A phenylalanine on a beta strand marked the binding site on this target, an ACT domain-containing protein, offering an aromatic surface among many charged side chains. The binder was an antibody Fv.

Target sequence: MRLKQISVFLENTPGHLEGVCKAVADAGVNLETITIAETKEYGIVRAVVDNPEKAAEALKSAGYFAKIVEVLAVEVDDKPGALLSILKKTSSAGLNIEYMYALTRPFRDKPVMAMSFKDIGAAEKLLSE

Starting Fv: VH: QVQLVQSGAEVKKPGASVKVSCKASGYTDAPFRTHWVRQAPGQGLEWMGRIGPNKNTKKYAPRLQDRVTMTRDTSTSTVYMELSSLRSEDTAVYYCARKVPDEENIRFAEFYWGQGTTVTVSS VL: DVVMTQSPLSLPVTLGQPASISCKSSQSLLDDYGYNELNWFQQRPGQSPRRLIYKASNRDSGVPDRFSGSGSGTDFTLKISRVEAEDVGVYYCMQDDDYLYTFGQGTRLEIK

Co-folded model of the target and the binder:
């Protein structure tokens, strides 16, 4: 249910993504999913890797500010409206999704979404019912 | 919780240099974008420049760019501001300030200030 | 270069009364995302500055709701609905551009 994500904070993201990917690759860590969000001043790389602790250490050694955070891995039926049904459930409970993205290597049968919540414990409990 | 701790007060003669440190306590082992702002006695705030969190990206205020240098030491999570060729008008409190994006909502950033470092330049 | 002009520079106020501080920018602070990159800071005597308002109108964490910011483009206002003794200090507006920060001159708020 919970998933470790690497978050890397980048200022003025041009040219820095390659450096992040190189640091992870040089550490021999497999990059499973990556996404980028950015504003005018900052970018954040969010990545799921097969060895988060090793990747975070490699990124810090390469001069990046990186941290490990927890998100929920939420299975979604591969049907029209399945994600909407989950969003209605969390919205009705007053649980705001801060961000989300699809995982590129789901465990067999179903799509899996990474979802971030301010109260991950409450969200995890709600979605396990 | 992030806290910015600056080095202690300095008394300098004209023509000398001063180097002020700013160390983040808490969970960070690399600095975010760090700004330096100074305040002469009884005066307003003056922006001096900034240094970025990655690859020592820097920008200095044009009035000071020939005399100010900003560096960082990632092994100690410390940012430095050095001001050379000191004059009496450089007497001020020097603040570091750090803008730290929220991981969940990067359009929001916390704004932290150091406690300030008094630099006195007198003959 | 952006110039930030505050008025008034000195603001004596009776306890419990409202206060209003104006900040004018020489250039529009509206960014490509539709946000005004204007901040308000409070500096109490002997203390470091503290951010009150970001993006023109958003209160920072822990800031009392008697503080509010408004305005867009070049004209901005900080309001205190009821001034309290702890509000004594100097208030600064600041534009928050990626290239440099620019502060207003400051407004000294005093209790009369």
């Amino acid at each position: 249910m919970r998933l470790k994500q690497i978050s890397v904070f980048l200022e003025n993201t041009p040219g820095h993504l390659e450096g992040v990917c190189k640091a992870v690759a040089d550490a021999g860590v497999n990059l499973e999913t990556i996404t980028i969000a950015e504003t005018k001043e900052y970018g954040i790389v969010r990545a799921v890797v097969d060895n988060p602790e090793k990747a975070a250490e490699a990124l810090k050694s390469a001069g990046y500010f990186a941290k490990i955070v927890e998100v929920l891995a939420v299975e979604v039926d591969d049907k029209p409206g399945a994600l909407l049904s989950i969003l209605k459930k969390t919205s009705s409970a007053g649980l705001n999704i801060e961000y989300m993205y699809a995982l590129t290597r789901p465990f067999r049968d179903k799509p899996v979404m990474a979802m971030s919540f301010k109260d991950i414990g409450a969200a995890e409990k709600l979605l396990s019912e | 919780q992030v806290q910015l701790v600056q080095s202690g007060a300095e008394v300098k003669k004209p023509g000398a240099s001063v180097k002020v440190s700013c160390k983040a306590s808490g969970y960070t082992d690399a600095p975010f974008r760090t700004h330096w702002v100074r305040q002469a006695p009884g005066q307003g705030l003056e922006w001096m420049g900034r240094i970025g969190p990655n690859k020592n990206t820097k920008k200095y205020a044009p009035r000071l760019q020939d005399r100010v240098t900003m560096t960082r030491d990632t092994s100690t999570s410390t940012v430095y501001m050095e001001l050379s060729s000191l004059r009496s008008e450089d007497t001020a409190v020097y603040y570091c300030a750090r803008k730290v994006p929220d991981e969940e909502n990067i359009r929001f950033a916390e704004f932290y200030w150091g406690q300030g470092t008094t630099v006195t330049v007198s003959s | 270069d952006v110039v930030m002009t505050q008025s008034p520079l000195s603001l004596p106020v009776t306890l419990g009364q409202p206060a209003s501080i104006s900040c004018k920018s020489s250039q529009s602070l509206l960014d490509d995302y539709g946000y005004n990159e204007l901040n308000w800071f409070q500096q109490r005597p002997g203390q470091s500055p503290r951010r009150l308002i970001y993006k023109a109108s958003n209160r920072d964490s822990g800031v009392p709701d008697r503080f509010s910011g408004s305005g867009s483009g070049t004209d901005f206002t900080l309001k205190i609905s009821r001034v309290e003794a702890e509000d004594v200090g100097v208030y600064y507006c600041m534009q928050d551009d990626d290239y440099l920060y620019t502060f207003g001159q400051g407004t000294r708020l005093e209790i009369k």

All structures, and whether each change helped or hurt binding, came from computation and were never checked by experiment. Binder residues carry H: or L: for the heavy or light chain, and target residues have no prefix. Numbering runs sequentially along each chain rather than by an antibody scheme. Each mutant was compared with its parent, the best design up to that point.

## Mutant 1: H:30 and H:54

Changing A to Y at position H:30 and N to L at position H:54 left predicted binding about level, so neither was kept. H:Y30 lay against F65, as alanine had. In CDR-H2, leucine gave up the asparagine's hydrogen bond to the F9 backbone and its contact with Y64, resting on H16 instead.

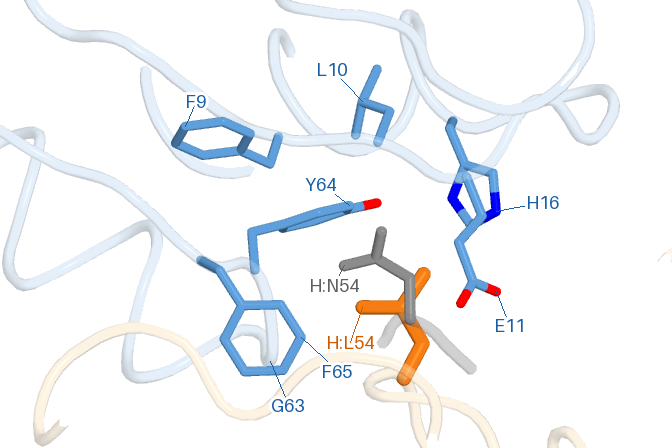
N to L at position H:54, with the old side chain gray, the new one orange, and target residues including F9, H16 and Y64 blue. Throughout, dashed lines are the polar contacts of just the one model drawn; the discussion ignores those that don't recur across predictions.

## Mutant 2: H:28 and H:103

Together, T to R at position H:28 and E to D at position H:103 were predicted to destabilize the complex. H:T28 had made no steady contact, whereas H:E103 in CDR-H3 had hydrogen-bonded to Q5, S7 and Y99 and formed a salt bridge with R46. The mutant could not be placed reliably on the target and was dropped.

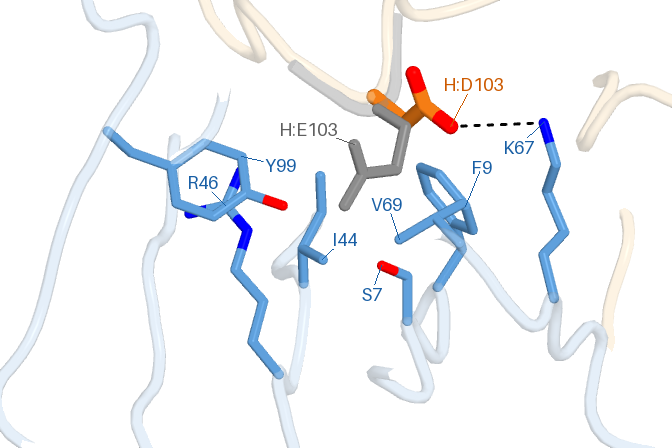
E to D at position H:103, with target S7, R46 and Y99.

## Mutant 3: H:103

On its own, E to D at position H:103 was predicted to diminish binding. Aspartate kept the F9 contact and a backbone hydrogen bond to R46, but lost the bonds to Q5, S7 and Y99, and its salt bridge moved to K67. One methylene shorter, it probably could not reach the same polar cluster. Glutamate stayed.

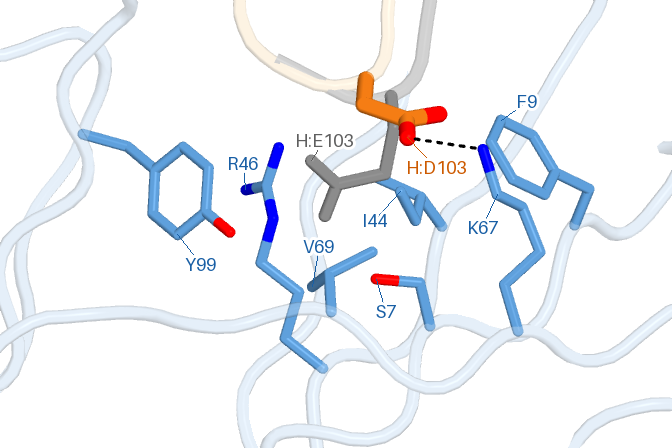
E to D at position H:103, with target F9, R46 and K67.

## Mutant 4: H:53

The change of P to I at position H:53 was predicted to boost binding, and this mutant became the parent. Both residues sat against E11, and neighbouring H:N54 lost its contact with Y64, so the contacts did not explain the gain. Removing proline's ring may have let CDR-H2 settle more comfortably.

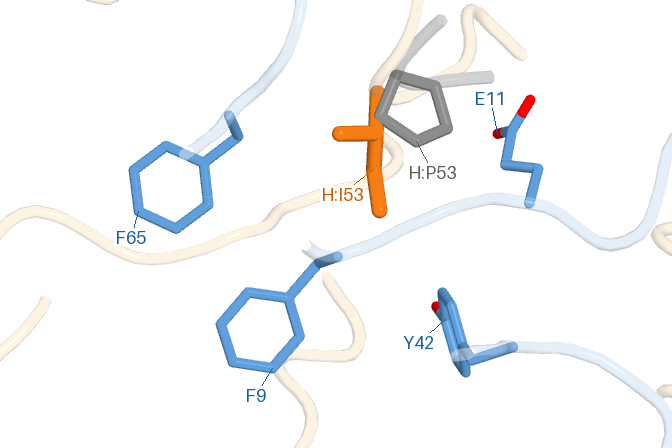
P to I at position H:53, near target F9, E11 and F65.

## Mutant 5: H:104 and H:107

Combining E to H at position H:104 with R to H at position H:107 was predicted to diminish binding, and both were discarded. H:H104 turned a like-charge approach to E98 into a hydrogen bond but forfeited the salt bridge to K118, while H:H107 still lay on T39. H:E103 also lost packing against S7 and Y99, a possible cost that could not be assigned to either change.

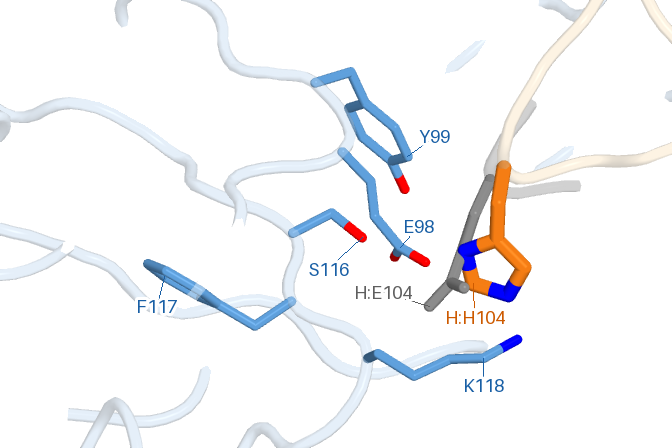
E to H at position H:104, with target E98 and K118.

## Mutant 6: H:103

Changing E to W at position H:103 was predicted to destabilize the complex, so the parent stood. The indole spread over S7, V8, F9, F65 and K67, but the side-chain hydrogen bonds and the R46 salt bridge disappeared. Broad packing apparently could not replace a carboxylate with well-matched polar partners.

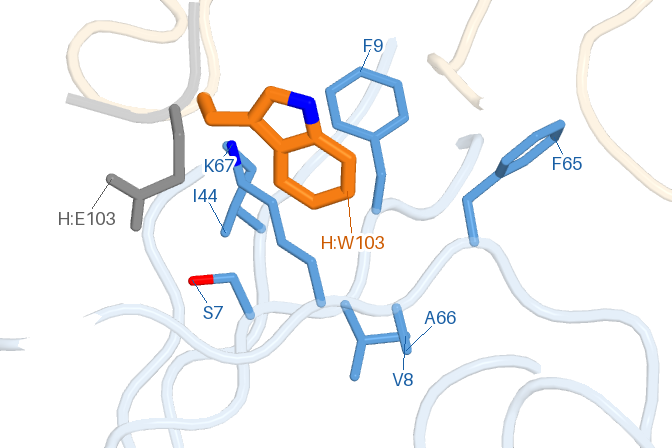
E to W at position H:103, among target S7, F9, F65 and K67.

## Mutant 7: L:37

With E to H at position L:37, predicted binding was essentially unchanged, and the change was not kept. This CDR-L1 glutamate had no steady partner, and histidine only grazed K40 and E41. Elsewhere, a hydrogen bond from H:N54 to the F9 backbone may have offset the lost contact between L:Y33 and K40.

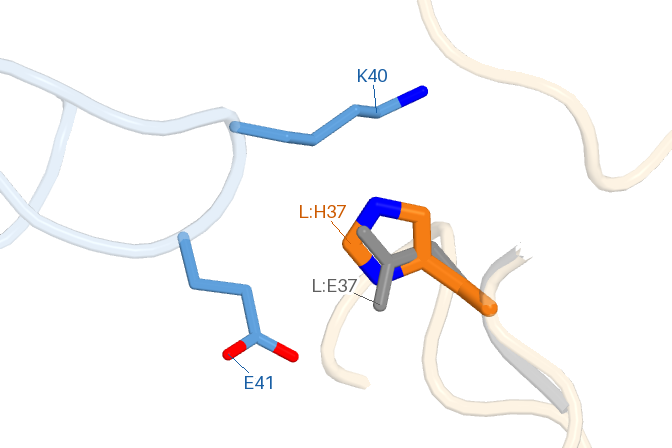
E to H at position L:37, beside target K40 and E41.

## Mutant 8: H:101

The change of P to F at position H:101 was predicted neither to stabilize nor to destabilize the complex. Proline had touched F9 and Y42, while phenylalanine met only Y42, and H:E103 switched its salt bridge from R46 to K67. Contacts seemed to be reshuffled without net benefit, and proline remained.

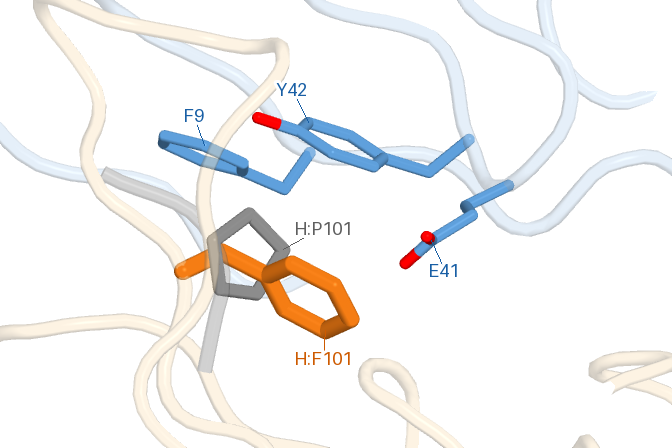
P to F at position H:101, with target F9, E41 and Y42.

## Mutant 9: H:106

Changing I to M at position H:106 was predicted to diminish binding sharply, and the mutant was rejected. This CDR-H3 isoleucine had nestled against T39, G43 and I44, but methionine yielded no trustworthy model of the complex. Since both are hydrophobic, the compact, branched shape probably mattered.

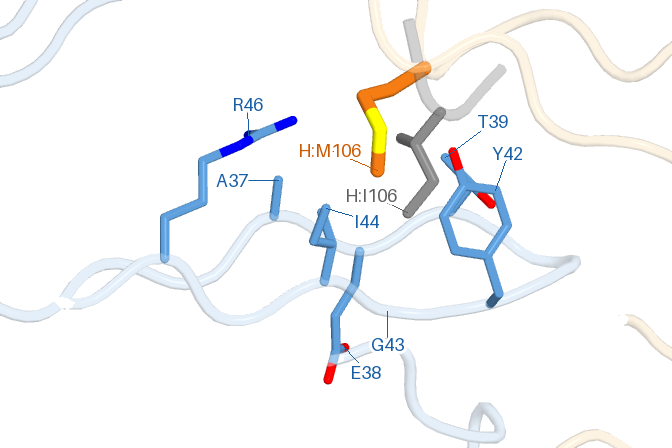
I to M at position H:106, with target T39, G43 and I44.

## Mutant 10: H:103

Tried in the parent carrying H:I53, E to D at position H:103 was again predicted to destabilize the complex and was not kept. Aspartate once more paired with K67 and lost the hydrogen bonds to Q5, S7 and Y99, supporting the inference that charge without reach was insufficient.

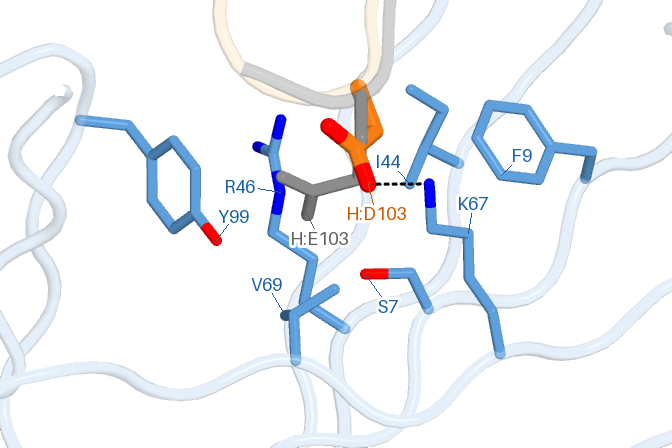
E to D at position H:103, with target S7, R46, K67 and Y99.

## Mutant 11: H:99

Predicted binding held steady after the change of K to I at position H:99, and the parent was retained. Lysine's salt bridge to E41 vanished, and isoleucine found no lasting partner. New hydrogen bonds elsewhere, including H:R33 to the E41 backbone and L:Y33 to E38, may have compensated.

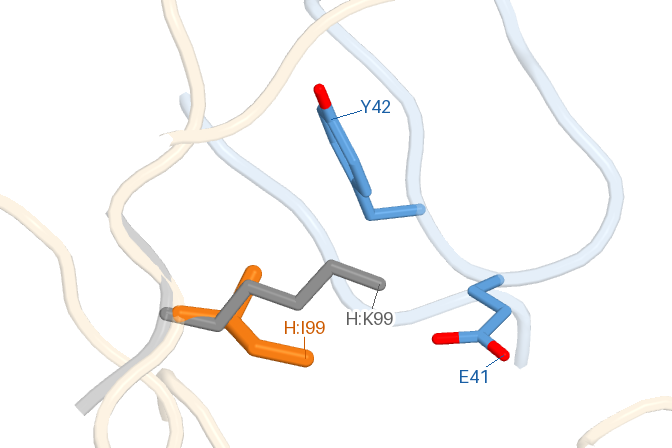
K to I at position H:99, near target E41 and Y42.

## Mutant 12: L:98

In CDR-L3, D to G at position L:98 made no clear difference to the predicted stability of the complex and was set aside. Either residue merely brushed K40. Adjacent L:D97 lost its salt bridge to that lysine, perhaps balanced by new heavy-chain contacts with E11 and E41.

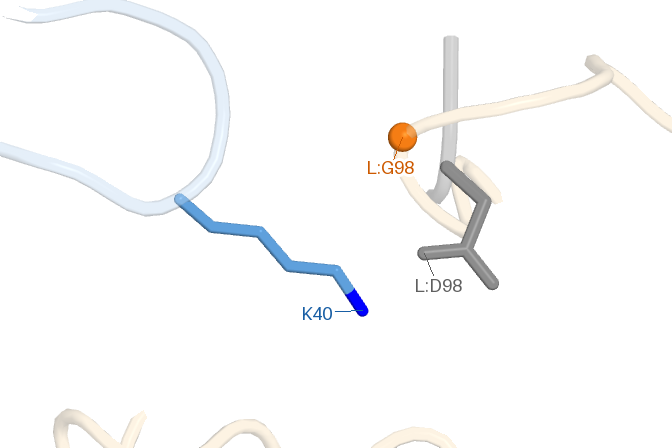
D to G at position L:98, beside target K40.

## Mutant 13: H:30

Changing A to E at position H:30 was predicted to stabilize the complex, and the change joined H:I53 in the parent. Both residues only skimmed F65, leaving the gain unexplained by contacts. Longer-range attraction between this CDR-H1 carboxylate and a target lysine was one possibility.

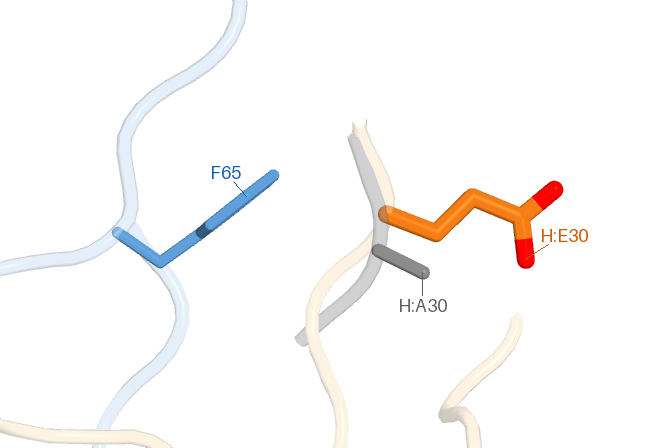
A to E at position H:30, beside target F65.

## Mutant 14: H:107

The charge reversal of R to E at position H:107 was predicted to diminish binding, so arginine stayed. It had rested on T39, whereas glutamate hardly reached E38 or T39. Lost packing and an acid placed near E38 were both plausible costs.

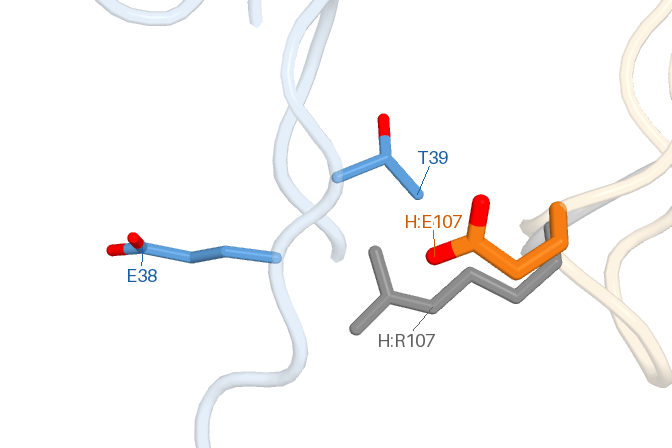
R to E at position H:107, with target E38 and T39.

## Mutant 15: H:109

The change of A to F at position H:109 was predicted to destabilize the complex and was dropped. Alanine had scarcely met Y42, while the ring pressed against both E41 and Y42. However, L:E37 came close to the like-charged E41 and L:D31 lost contact with K40, suggesting that the bulk disturbed the fit around this charged loop.

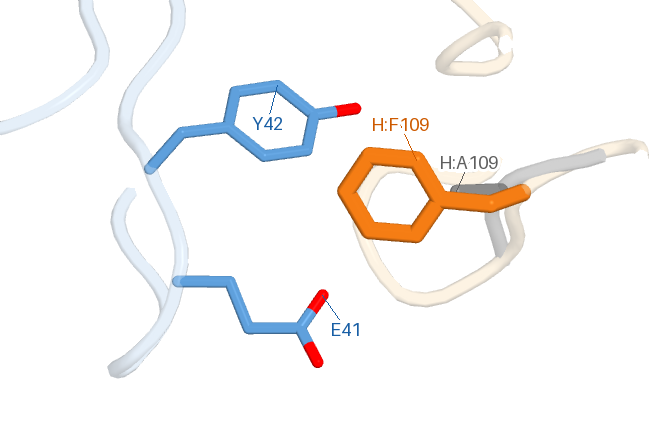
A to F at position H:109, with target E41 and Y42.

## Mutant 16: H:106

Changing I to Y at position H:106 was predicted to destabilize the complex severely, and isoleucine was retained. It had fitted among A37, E38, T39, G43 and I44, with its backbone hydrogen-bonded to Y42. No dependable bound arrangement emerged for tyrosine, whose ring was probably too large for that space.

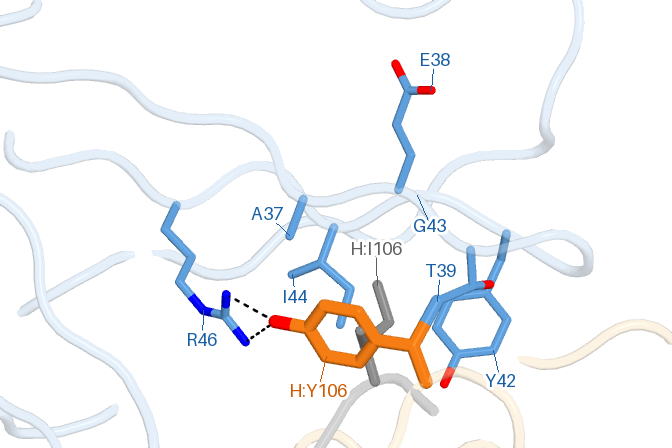
I to Y at position H:106, among target A37, T39, Y42 and I44.

## Mutant 17: H:33 and H:104

Made together, R to T at position H:33 and E to Q at position H:104 were predicted to boost binding, and both were kept. In CDR-H1, threonine surrendered arginine's salt bridges to E11 and E41, while L:Y101 gained a hydrogen bond to E41. H:Q104 stayed against E98 and added hydrogen bonds to S116 and the F117 backbone. A neutral amide plausibly suited the acidic neighbour better, but neither change was tested alone.

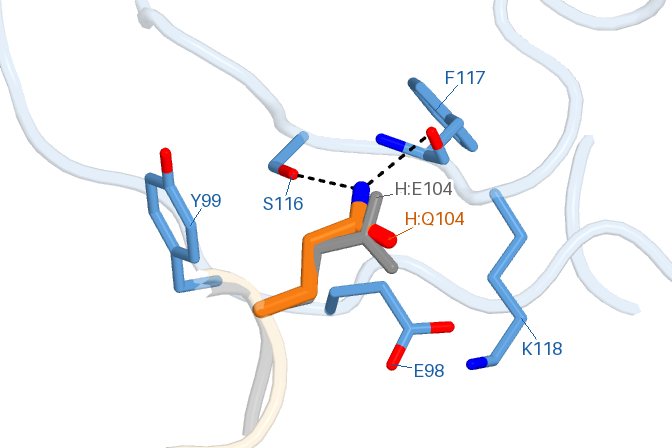
E to Q at position H:104, with target E98, S116 and F117.

## The resulting design

Mutant 17 was the best design overall, predicted to bind far better than the start. It carried A to E at position H:30, R to T at position H:33, P to I at position H:53 and E to Q at position H:104.

Final Fv: VH: QVQLVQSGAEVKKPGASVKVSCKASGYTDEPFTTHWVRQAPGQGLEWMGRIGINKNTKKYAPRLQDRVTMTRDTSTSTVYMELSSLRSEDTAVYYCARKVPDEQNIRFAEFYWGQGTTVTVSS VL: DVVMTQSPLSLPVTLGQPASISCKSSQSLLDDYGYNELNWFQQRPGQSPRRLIYKASNRDSGVPDRFSGSGSGTDFTLKISRVEAEDVGVYYCMQDDDYLYTFGQGTRLEIK

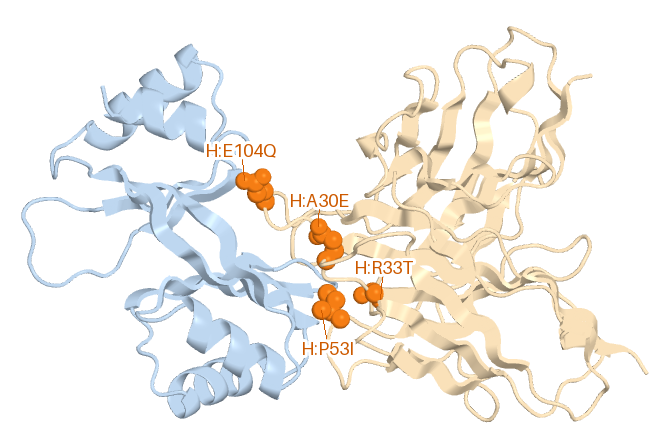
The whole final complex, with the target pale blue, the binder pale orange and side chains that differ from the start as orange spheres.

The final interface was modelled with confidence, and the predictions favored preserving two CDR-H3 anchors. Position H:103 called for glutamate, long enough to join Q5, S7, R46 and Y99. Position H:106 called for isoleucine, a compact, branched hydrophobe lodged against the stretch from A37 to I44.

Around these, the predictions favored isoleucine at H:53, against F9 and E11, and glutamate at H:30, which formed a salt bridge with K67 in the final model. Threonine at H:33 and glutamine at H:104 were supported only as a pair. H:P31 and H:P101 also covered F9, while L:Y33, L:D97 and L:Y101 held the segment from E38 to E41. The changes tried at H:99, H:101, L:37 and L:98 made little predicted difference.

The predictions argued against aspartate or tryptophan at H:103, an acid at H:107, paired histidines at H:104 and H:107, a large ring at H:109 and, most strongly, methionine or tyrosine at H:106.